The target, taken from the non-covalent Ubc9–Sumo1 complex of Neocallimastigaceae: MATIRIHVIGGDGIEIVVTMNRALPLKQLMDIYIEKTGNDKGKTRFLFEGQRLSPKQTPNELGMEDDETISVVVEQSGGH

The starting binder, an antibody Fv: VH: QITLKESGPTLVKPTQTLTLTCTFSGFSLSTEDMSISWIRQPPGKALEWLASIYGKPKQNYNPSLKSRLTVTKDTSKNQVVLTMTNMDPVDTATYYCARGDPFIGMYWGQGTLVTVSS VL: DIQMTQSPSSLSTSVGDRVTITCRASQDFDDWIAWYQQKPGKAPKLLIYDARKLQSGVASRFSGSGSGTDFTFTISSLQPEDVATYFCQQTEDYPHTFGQGTKLEIK

Computed backbone of the complex, before any changes:
């Protein structure tokens, strides 16, 4: 068991693929994406199926399967 | 600008099926990072989450009501529809649709009061 | 499920007083808590998110604090227009649960 392949995709089109132990927290995946993209950690949110993800959650707890996608959104200043 | 509005009957008889429509604008449900939720509030009582629907074909339901609830969407019309079967006077409430926001919580519709009585 | 226990259920106090309302979560979570104001016949209005961040356009007399399981909402100086029901909502896990609400009145 115990690895899962996850696609992490931001609105800028940057995609990384992370293979991780499905029982471990997503914090490592989030840190990898932030490091690689240079995004502001405090303004970046990771989403799965419309739900904001906590660094403490695991792929197992979320029921994730191989090749599923985590979406990344960045908080933008300014309104409509 | 994000807006949501609930529409449907305001009076329903016991045992009938309630159908409510949420019409929204200013966003699309075609992405997996957005959801529409149905929430109700009986007069003078706490808010109760009923169901959520996403851009992908997935729904989540309040377990205590799951057998009575169905949520569907029509993305071409920017609509989400709640169906609740076997209505009872205890289901009298204001029904809201709301859109989840990953940063600040929910954008709420104005709500529609549904009264269930003979 | 994360349960939110809010207290007090009602509060009657004077204009200018400091108001404190608390919500306690049944388990530790990431401070993803929102505070809402709701007036009769109206949809809830968001005041505070992520435990302490003030929503745009909301008066500075409203604030939030806390972490882990214990969260506090404060009105520093009560105004007549603040008469409403206030409640918290956790947004970390489904179902996104709400506190029972606190009805705030002026003496």

The site centers on a strand and loop running from Arg45 to Gln57, where Leu47, Phe48 and Leu53 lie among charged and polar residues. It also takes in Glu61 through Glu65, Glu68 and Glu75. Numbering is sequential along each chain. Binder residues are marked heavy or light, and all others belong to the target. Every structure and outcome here is a computed view of the interface, with no laboratory measurement behind it.

## Mutant 1

The starting design, our first incumbent, has no reliably modelled pose, so its contacts are unknown. Assume heavy Lys58Arg is introduced in CDR-H2. Is binding predicted to drop?

No, it is predicted to rise, and the mutant becomes the incumbent. Arginine forms salt bridges with Glu49 and Glu68, rests against Phe48 and Glu49, and hydrogen-bonds to the backbone of Leu62 and Gly63. Its broad guanidinium group probably engages more partners than lysine's amine can.

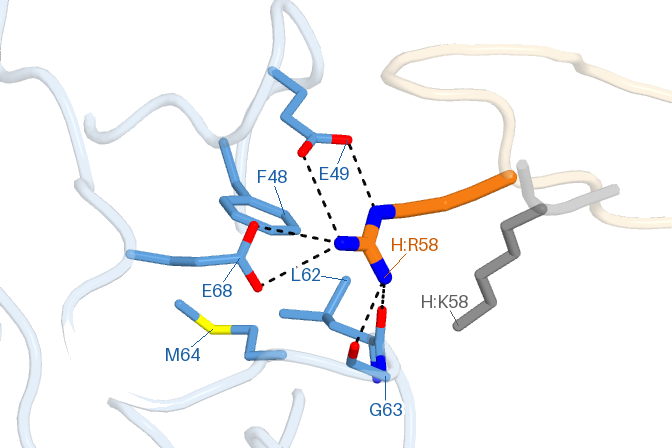
Heavy Lys58Arg near Phe48, Glu49 and Glu68, with the old side chain gray, the new one orange and target residues blue. Here and below, any dashes link polar atoms that lie close in one sampled model; some don't hold up in repeat predictions, and the text doesn't count them.

## Mutant 2

Heavy Tyr54, in CDR-H2, lies against Gln51. Is heavy Tyr54Phe enhancing, neutral or detrimental to predicted affinity?

Roughly neutral, so the incumbent stays. Phenylalanine touches Phe48, Gln51 and Leu62, and the hydroxyl appears dispensable at this stage.

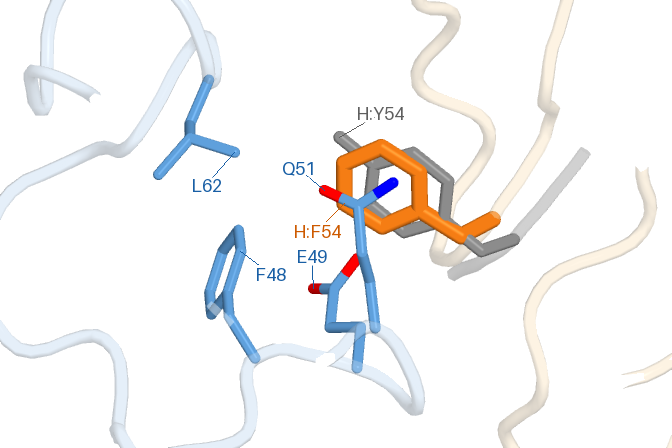
Heavy Tyr54Phe beside Phe48, Gln51 and Leu62.

## Mutant 3

Light Trp32, in CDR-L1, covers Arg52, Leu53 and Ser54. What is the call on light Trp32Phe: keep, cut or indifferent?

Keep; predicted binding improves. Phenylalanine holds those contacts and adds Pro55, while the backbone of light Glu92 gains a hydrogen bond to Ser54. The smaller ring may fit this loop more closely.

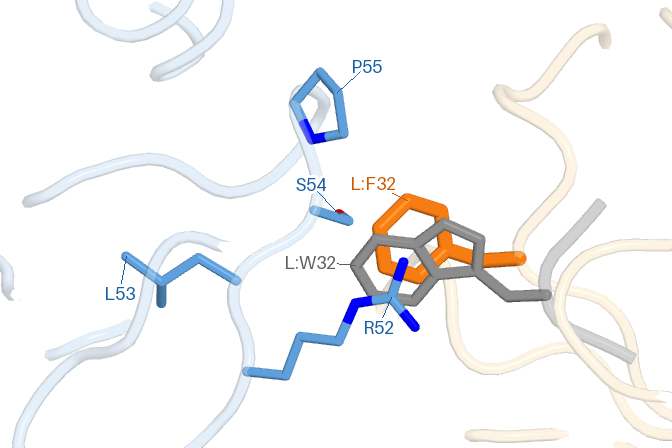
Light Trp32Phe with Arg52 through Pro55.

## Mutant 4

Heavy Arg58 pairs with Glu49 and Glu68 and contacts Phe48 and the Gly63 backbone. With heavy Arg58Tyr, is binding predicted to drop?

Yes, it is predicted to drop. Tyrosine merely leans on Glu49, and the missing salt bridges are the likely cost.

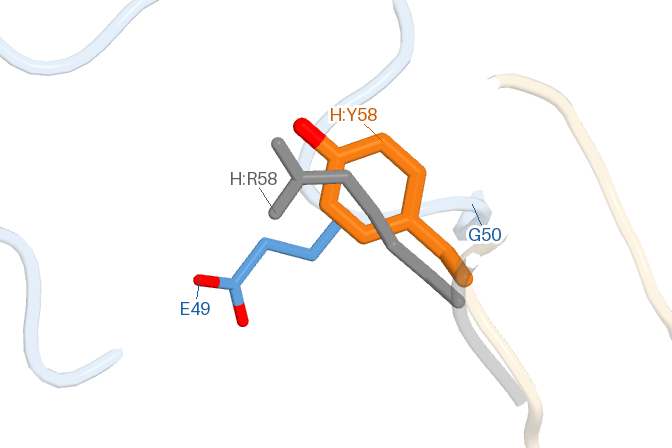
Heavy Arg58Tyr near Glu49 and Gly50.

## Mutant 5

Heavy Arg58Asn puts a short amide in place of the same partner of Glu49 and Glu68. Is the effect enhancing, neutral or detrimental?

Detrimental to predicted affinity. Asparagine hydrogen-bonds to Glu49 alone, suggesting that polarity cannot substitute for charge and reach.

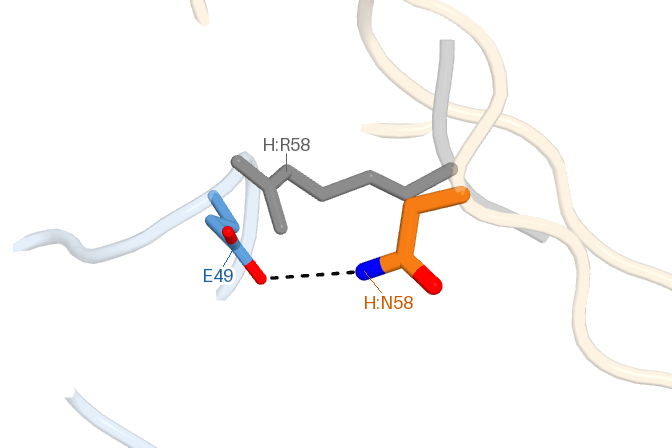
Heavy Arg58Asn beside Glu49.

## Mutant 6

Heavy Phe103, in CDR-H3, sits against Arg45, Val73, Val74 and Glu75. Make a call on heavy Phe103Arg: keep, cut or indifferent?

Cut; predicted binding worsens greatly, and no dependable pose remains. Repulsion from Arg45 is a plausible cause.

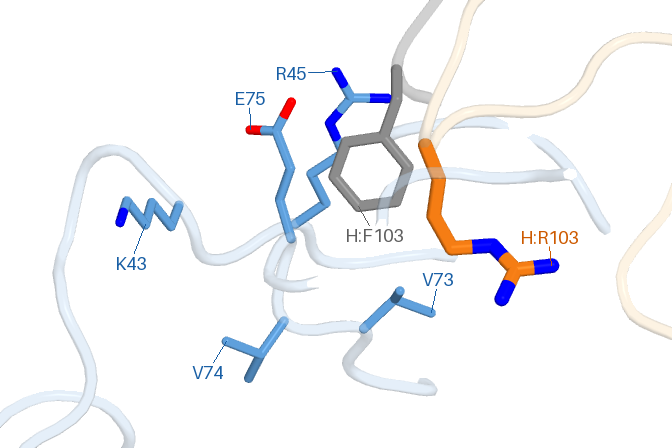
Heavy Phe103Arg with Arg45, Val73, Val74 and Glu75.

## Mutant 7

Heavy Gly55, in CDR-H2, shares a backbone hydrogen bond with Glu49. Suppose heavy Gly55Tyr is introduced. Is binding expected to fall?

Yes, it is expected to fall steeply, and the binder's placement becomes uncertain. The loop may need glycine's backbone freedom, or may lack room for a ring.

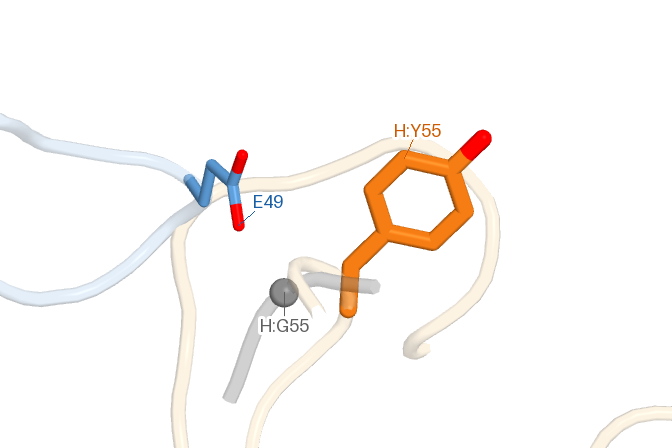
Heavy Gly55Tyr near Glu49.

## Mutant 8

Heavy Lys56, next along CDR-H2, forms a salt bridge with Glu68 and bonds to Glu49 through its own backbone. Classify heavy Lys56Tyr: enhancing, neutral or detrimental?

Strongly detrimental in the prediction, with no convincing pose. This acidic patch probably needs the positive charge, though the ring's bulk could also matter.

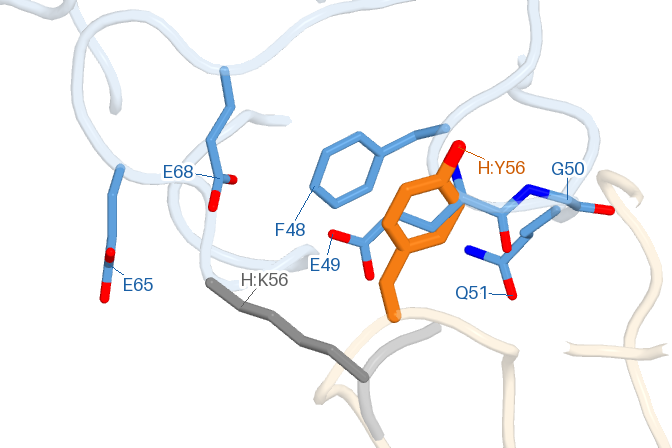
Heavy Lys56Tyr with Glu49, Glu65 and Glu68.

## Mutant 9

Heavy Arg58Glu reverses the charge that meets Glu49 and Glu68. Keep, cut or indifferent?

Cut; modelled binding is far worse, and the Fv cannot be placed reliably. The new carboxylate is presumably repelled by both glutamates.

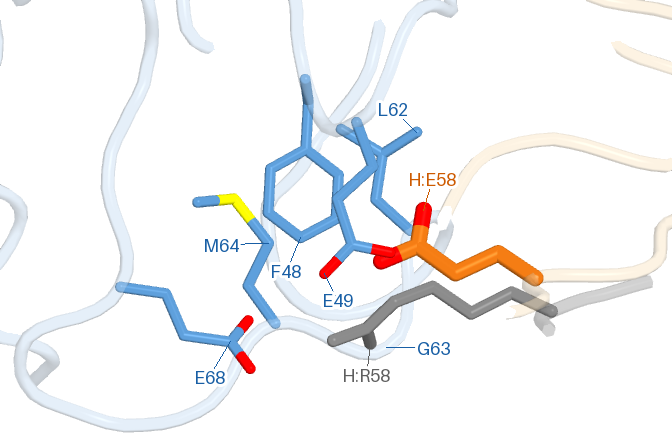
Heavy Arg58Glu near Phe48, Glu49 and Glu68.

## Mutant 10

Light Phe32 spans Arg52, Leu53, Ser54 and Pro55. Assume light Phe32Tyr is made. Is binding predicted to drop?

Yes, a drop is predicted. Tyrosine loses Leu53 while retaining the rest, perhaps because its hydroxyl is awkward to accommodate there.

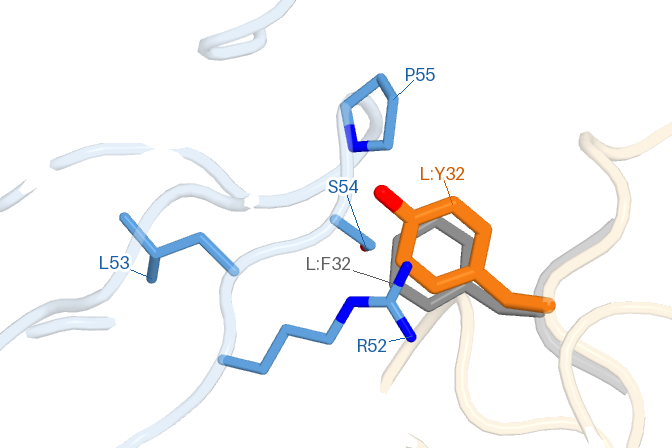
Light Phe32Tyr with Arg52 through Pro55.

## Mutant 11

Heavy Phe103 still touches Arg45 and Val73 through Glu75. Is heavy Phe103Glu enhancing, neutral or detrimental?

About neutral for predicted affinity, so the incumbent stands. A salt bridge to Arg45 seems to offset the lost packing, which also fits arginine's poor showing here.

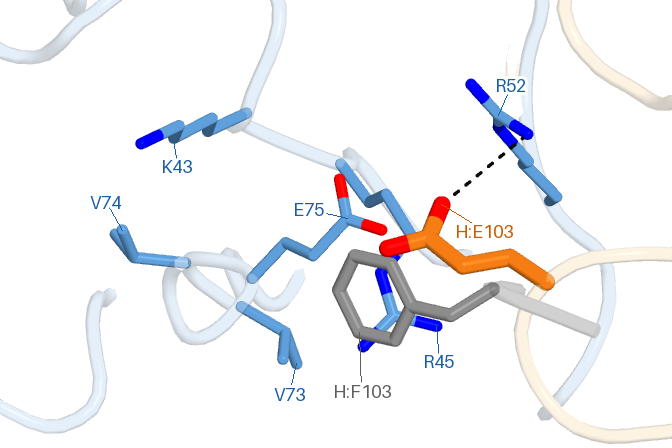
Heavy Phe103Glu with Arg45, Arg52 and Val73 through Glu75.

## Mutant 12

In CDR-H3, heavy Pro102 touches Leu47 and its backbone bonds to Arg45. In CDR-L3, light Tyr94 hydrogen-bonds to Gln51, while light His96 has no consistent partner. What is the call on heavy Pro102Tyr, light Tyr94Arg and light His96Phe together: keep, cut or indifferent?

Keep all three; predicted binding improves, and the pose shifts. Heavy Tyr102 lies against Leu47 and Arg52 and pairs backbone to backbone with Gly50 and Arg52. Light Arg94 bonds to the Glu61 backbone, and light Phe96 meets Gln51. Elsewhere, light Asp31 gains salt bridges to Arg45 and Arg52. The backbone and charge pairing plausibly help, but this mutant alone cannot apportion credit among the replacements.

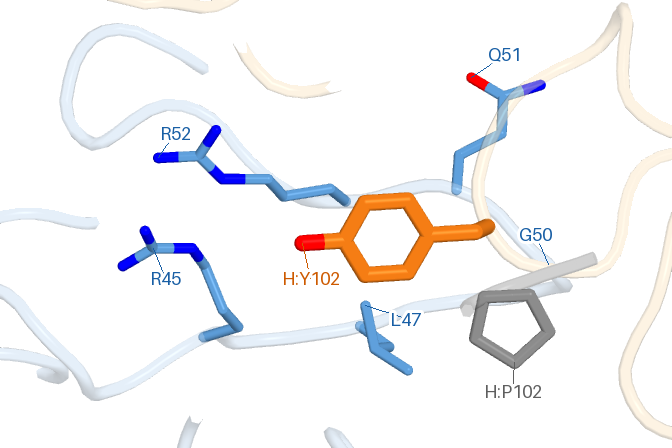
Heavy Pro102Tyr with Arg45, Leu47, Gly50 and Arg52.

## Mutant 13

Light Asp31, in CDR-L1, now bridges Arg45 and Arg52. With light Asp31Gln, is binding predicted to drop?

Yes, it is predicted to drop sharply, leaving no trustworthy pose. A neutral amide is probably a poor partner for these neighboring positive charges.

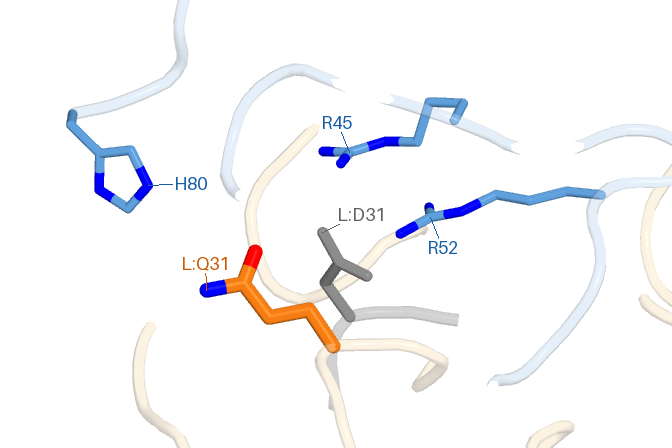
Light Asp31Gln near Arg45 and Arg52.

## Mutant 14

Heavy Tyr102 contacts Leu47, Gly50 and Arg52. Classify heavy Tyr102Ile: enhancing, neutral or detrimental?

Highly detrimental to computed affinity. Isoleucine touches Arg45 and Arg52 but loses Leu47 and the backbone bonds, and light Asp31 loses its salt bridges. Branching close to the backbone may disturb the loop's fit.

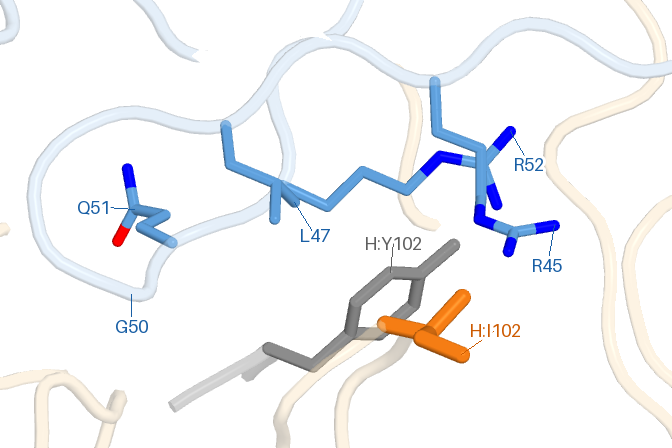
Heavy Tyr102Ile with Arg45, Leu47 and Arg52.

## Mutant 15

Heavy Tyr102Pro restores the original residue where tyrosine meets Leu47, Gly50 and Arg52, leaving the light chain replacements in place. Keep, cut or indifferent?

Cut; predicted binding is much worse. Proline makes no lasting contact, and light Asp31 loses Arg45. This isolates the tyrosine as important in the incumbent, probably because it offers a ring and a backbone NH that can engage the target.

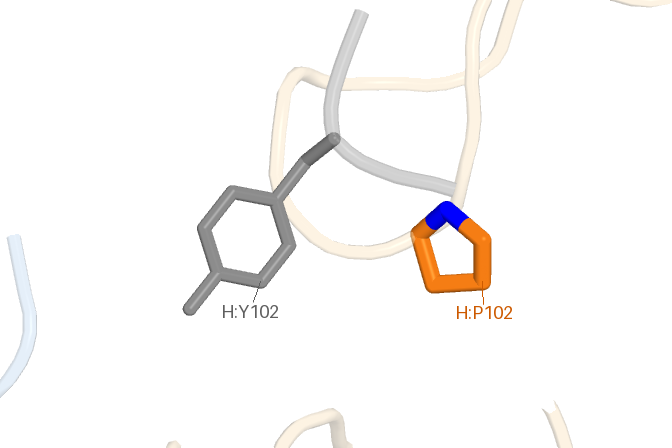
Heavy Tyr102Pro, with no target residue near enough to draw.

## Mutant 16

Light Phe32 now rests on Arg52, Leu53 and Ser54. Suppose light Phe32Leu is introduced. Is binding expected to weaken?

Yes, it is expected to weaken. Leucine retains Arg52 and Ser54 but, like tyrosine, misses Leu53. A flat, nonpolar ring seems to suit this surface better.

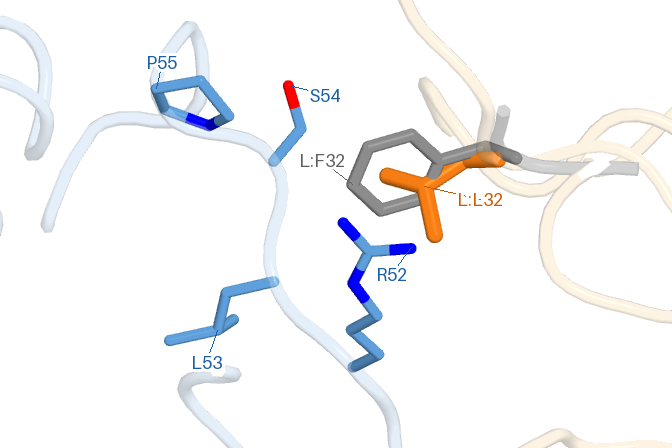
Light Phe32Leu with Arg52 through Pro55.

## Mutant 17

Heavy Ser35, in CDR-H1, only grazes Glu49 and Gln51. Is heavy Ser35Asn enhancing, neutral or detrimental?

Enhancing for predicted affinity, and the mutant becomes the incumbent. Asparagine settles against Gly50. Heavy Tyr54 gains contact with Phe48 and a hydrogen bond to the Leu62 backbone, and heavy Asn60 bonds to Glu61, although some light chain contacts with Ser54 and Lys56 lapse. The longer side chain may fill a gap and seat CDR-H2 better.

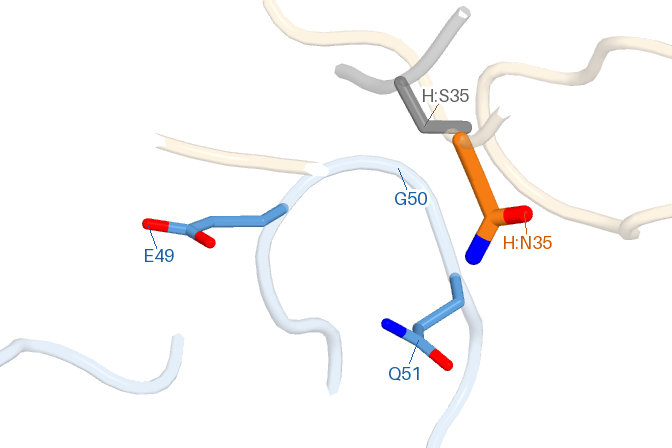
Heavy Ser35Asn beside Glu49, Gly50 and Gln51.

## Mutant 18

Heavy Arg58 still bridges Glu49 and Glu68 and touches Phe48 and Gly63. Make a call on heavy Arg58His: keep, cut or indifferent?

Cut; predicted binding worsens greatly. The Fv adopts a different pose, with histidine against Ile32 and bonded to the Val17 backbone. Shorter and mostly uncharged, histidine probably cannot hold the acidic patch.

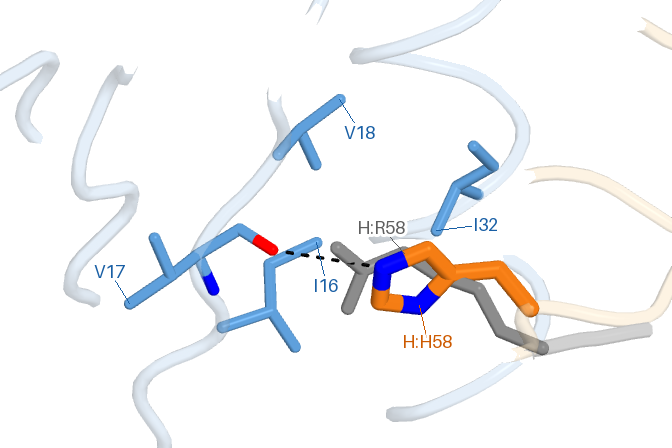
Heavy Arg58His near Val17 and Ile32.

## What the predictions favor

The best design is mutant 17, predicted to bind far better than the start. It carries heavy Ser35Asn, Lys58Arg and Pro102Tyr, with light Trp32Phe, Tyr94Arg and His96Phe.

Its sequence: VH: QITLKESGPTLVKPTQTLTLTCTFSGFSLSTEDMNISWIRQPPGKALEWLASIYGKPRQNYNPSLKSRLTVTKDTSKNQVVLTMTNMDPVDTATYYCARGDYFIGMYWGQGTLVTVSS VL: DIQMTQSPSSLSTSVGDRVTITCRASQDFDDFIAWYQQKPGKAPKLLIYDARKLQSGVASRFSGSGSGTDFTFTISSLQPEDVATYFCQQTEDRPFTFGQGTKLEIK

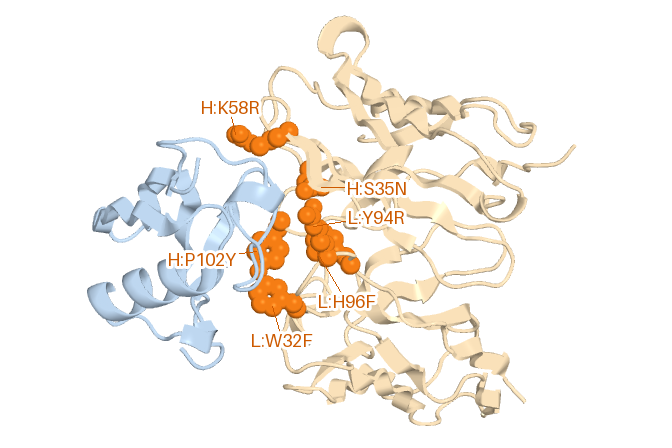
The whole final complex, with the target pale blue, the binder pale orange and side chains that differ from the start as orange spheres.

The predictions favor matching two oppositely charged patches. Glu49, Glu65 and Glu68 call for long, positive side chains: arginine at heavy 58, supported by lysine at heavy 56. Arg45 and Arg52 call for a carboxylate at light 31, joined in the final model by light Asp50.

Around those charges, they favor tyrosine at heavy 102 for packing and backbone pairing, phenylalanine at light 32 along Arg52 through Pro55, and asparagine at heavy 35 against Gly50. Heavy 54 tolerates phenylalanine and heavy 103 glutamate, at least in the earlier pose, while the separate value of light Arg94 and light Phe96 is untested.

They disfavor removing the charge at heavy 56, heavy 58 or light 31, putting arginine at heavy 103 near Arg45, and placing a bulky ring at heavy 55. They also count against aliphatic residues at heavy 102 or light 32, and against a hydroxyl on the ring of light Phe32.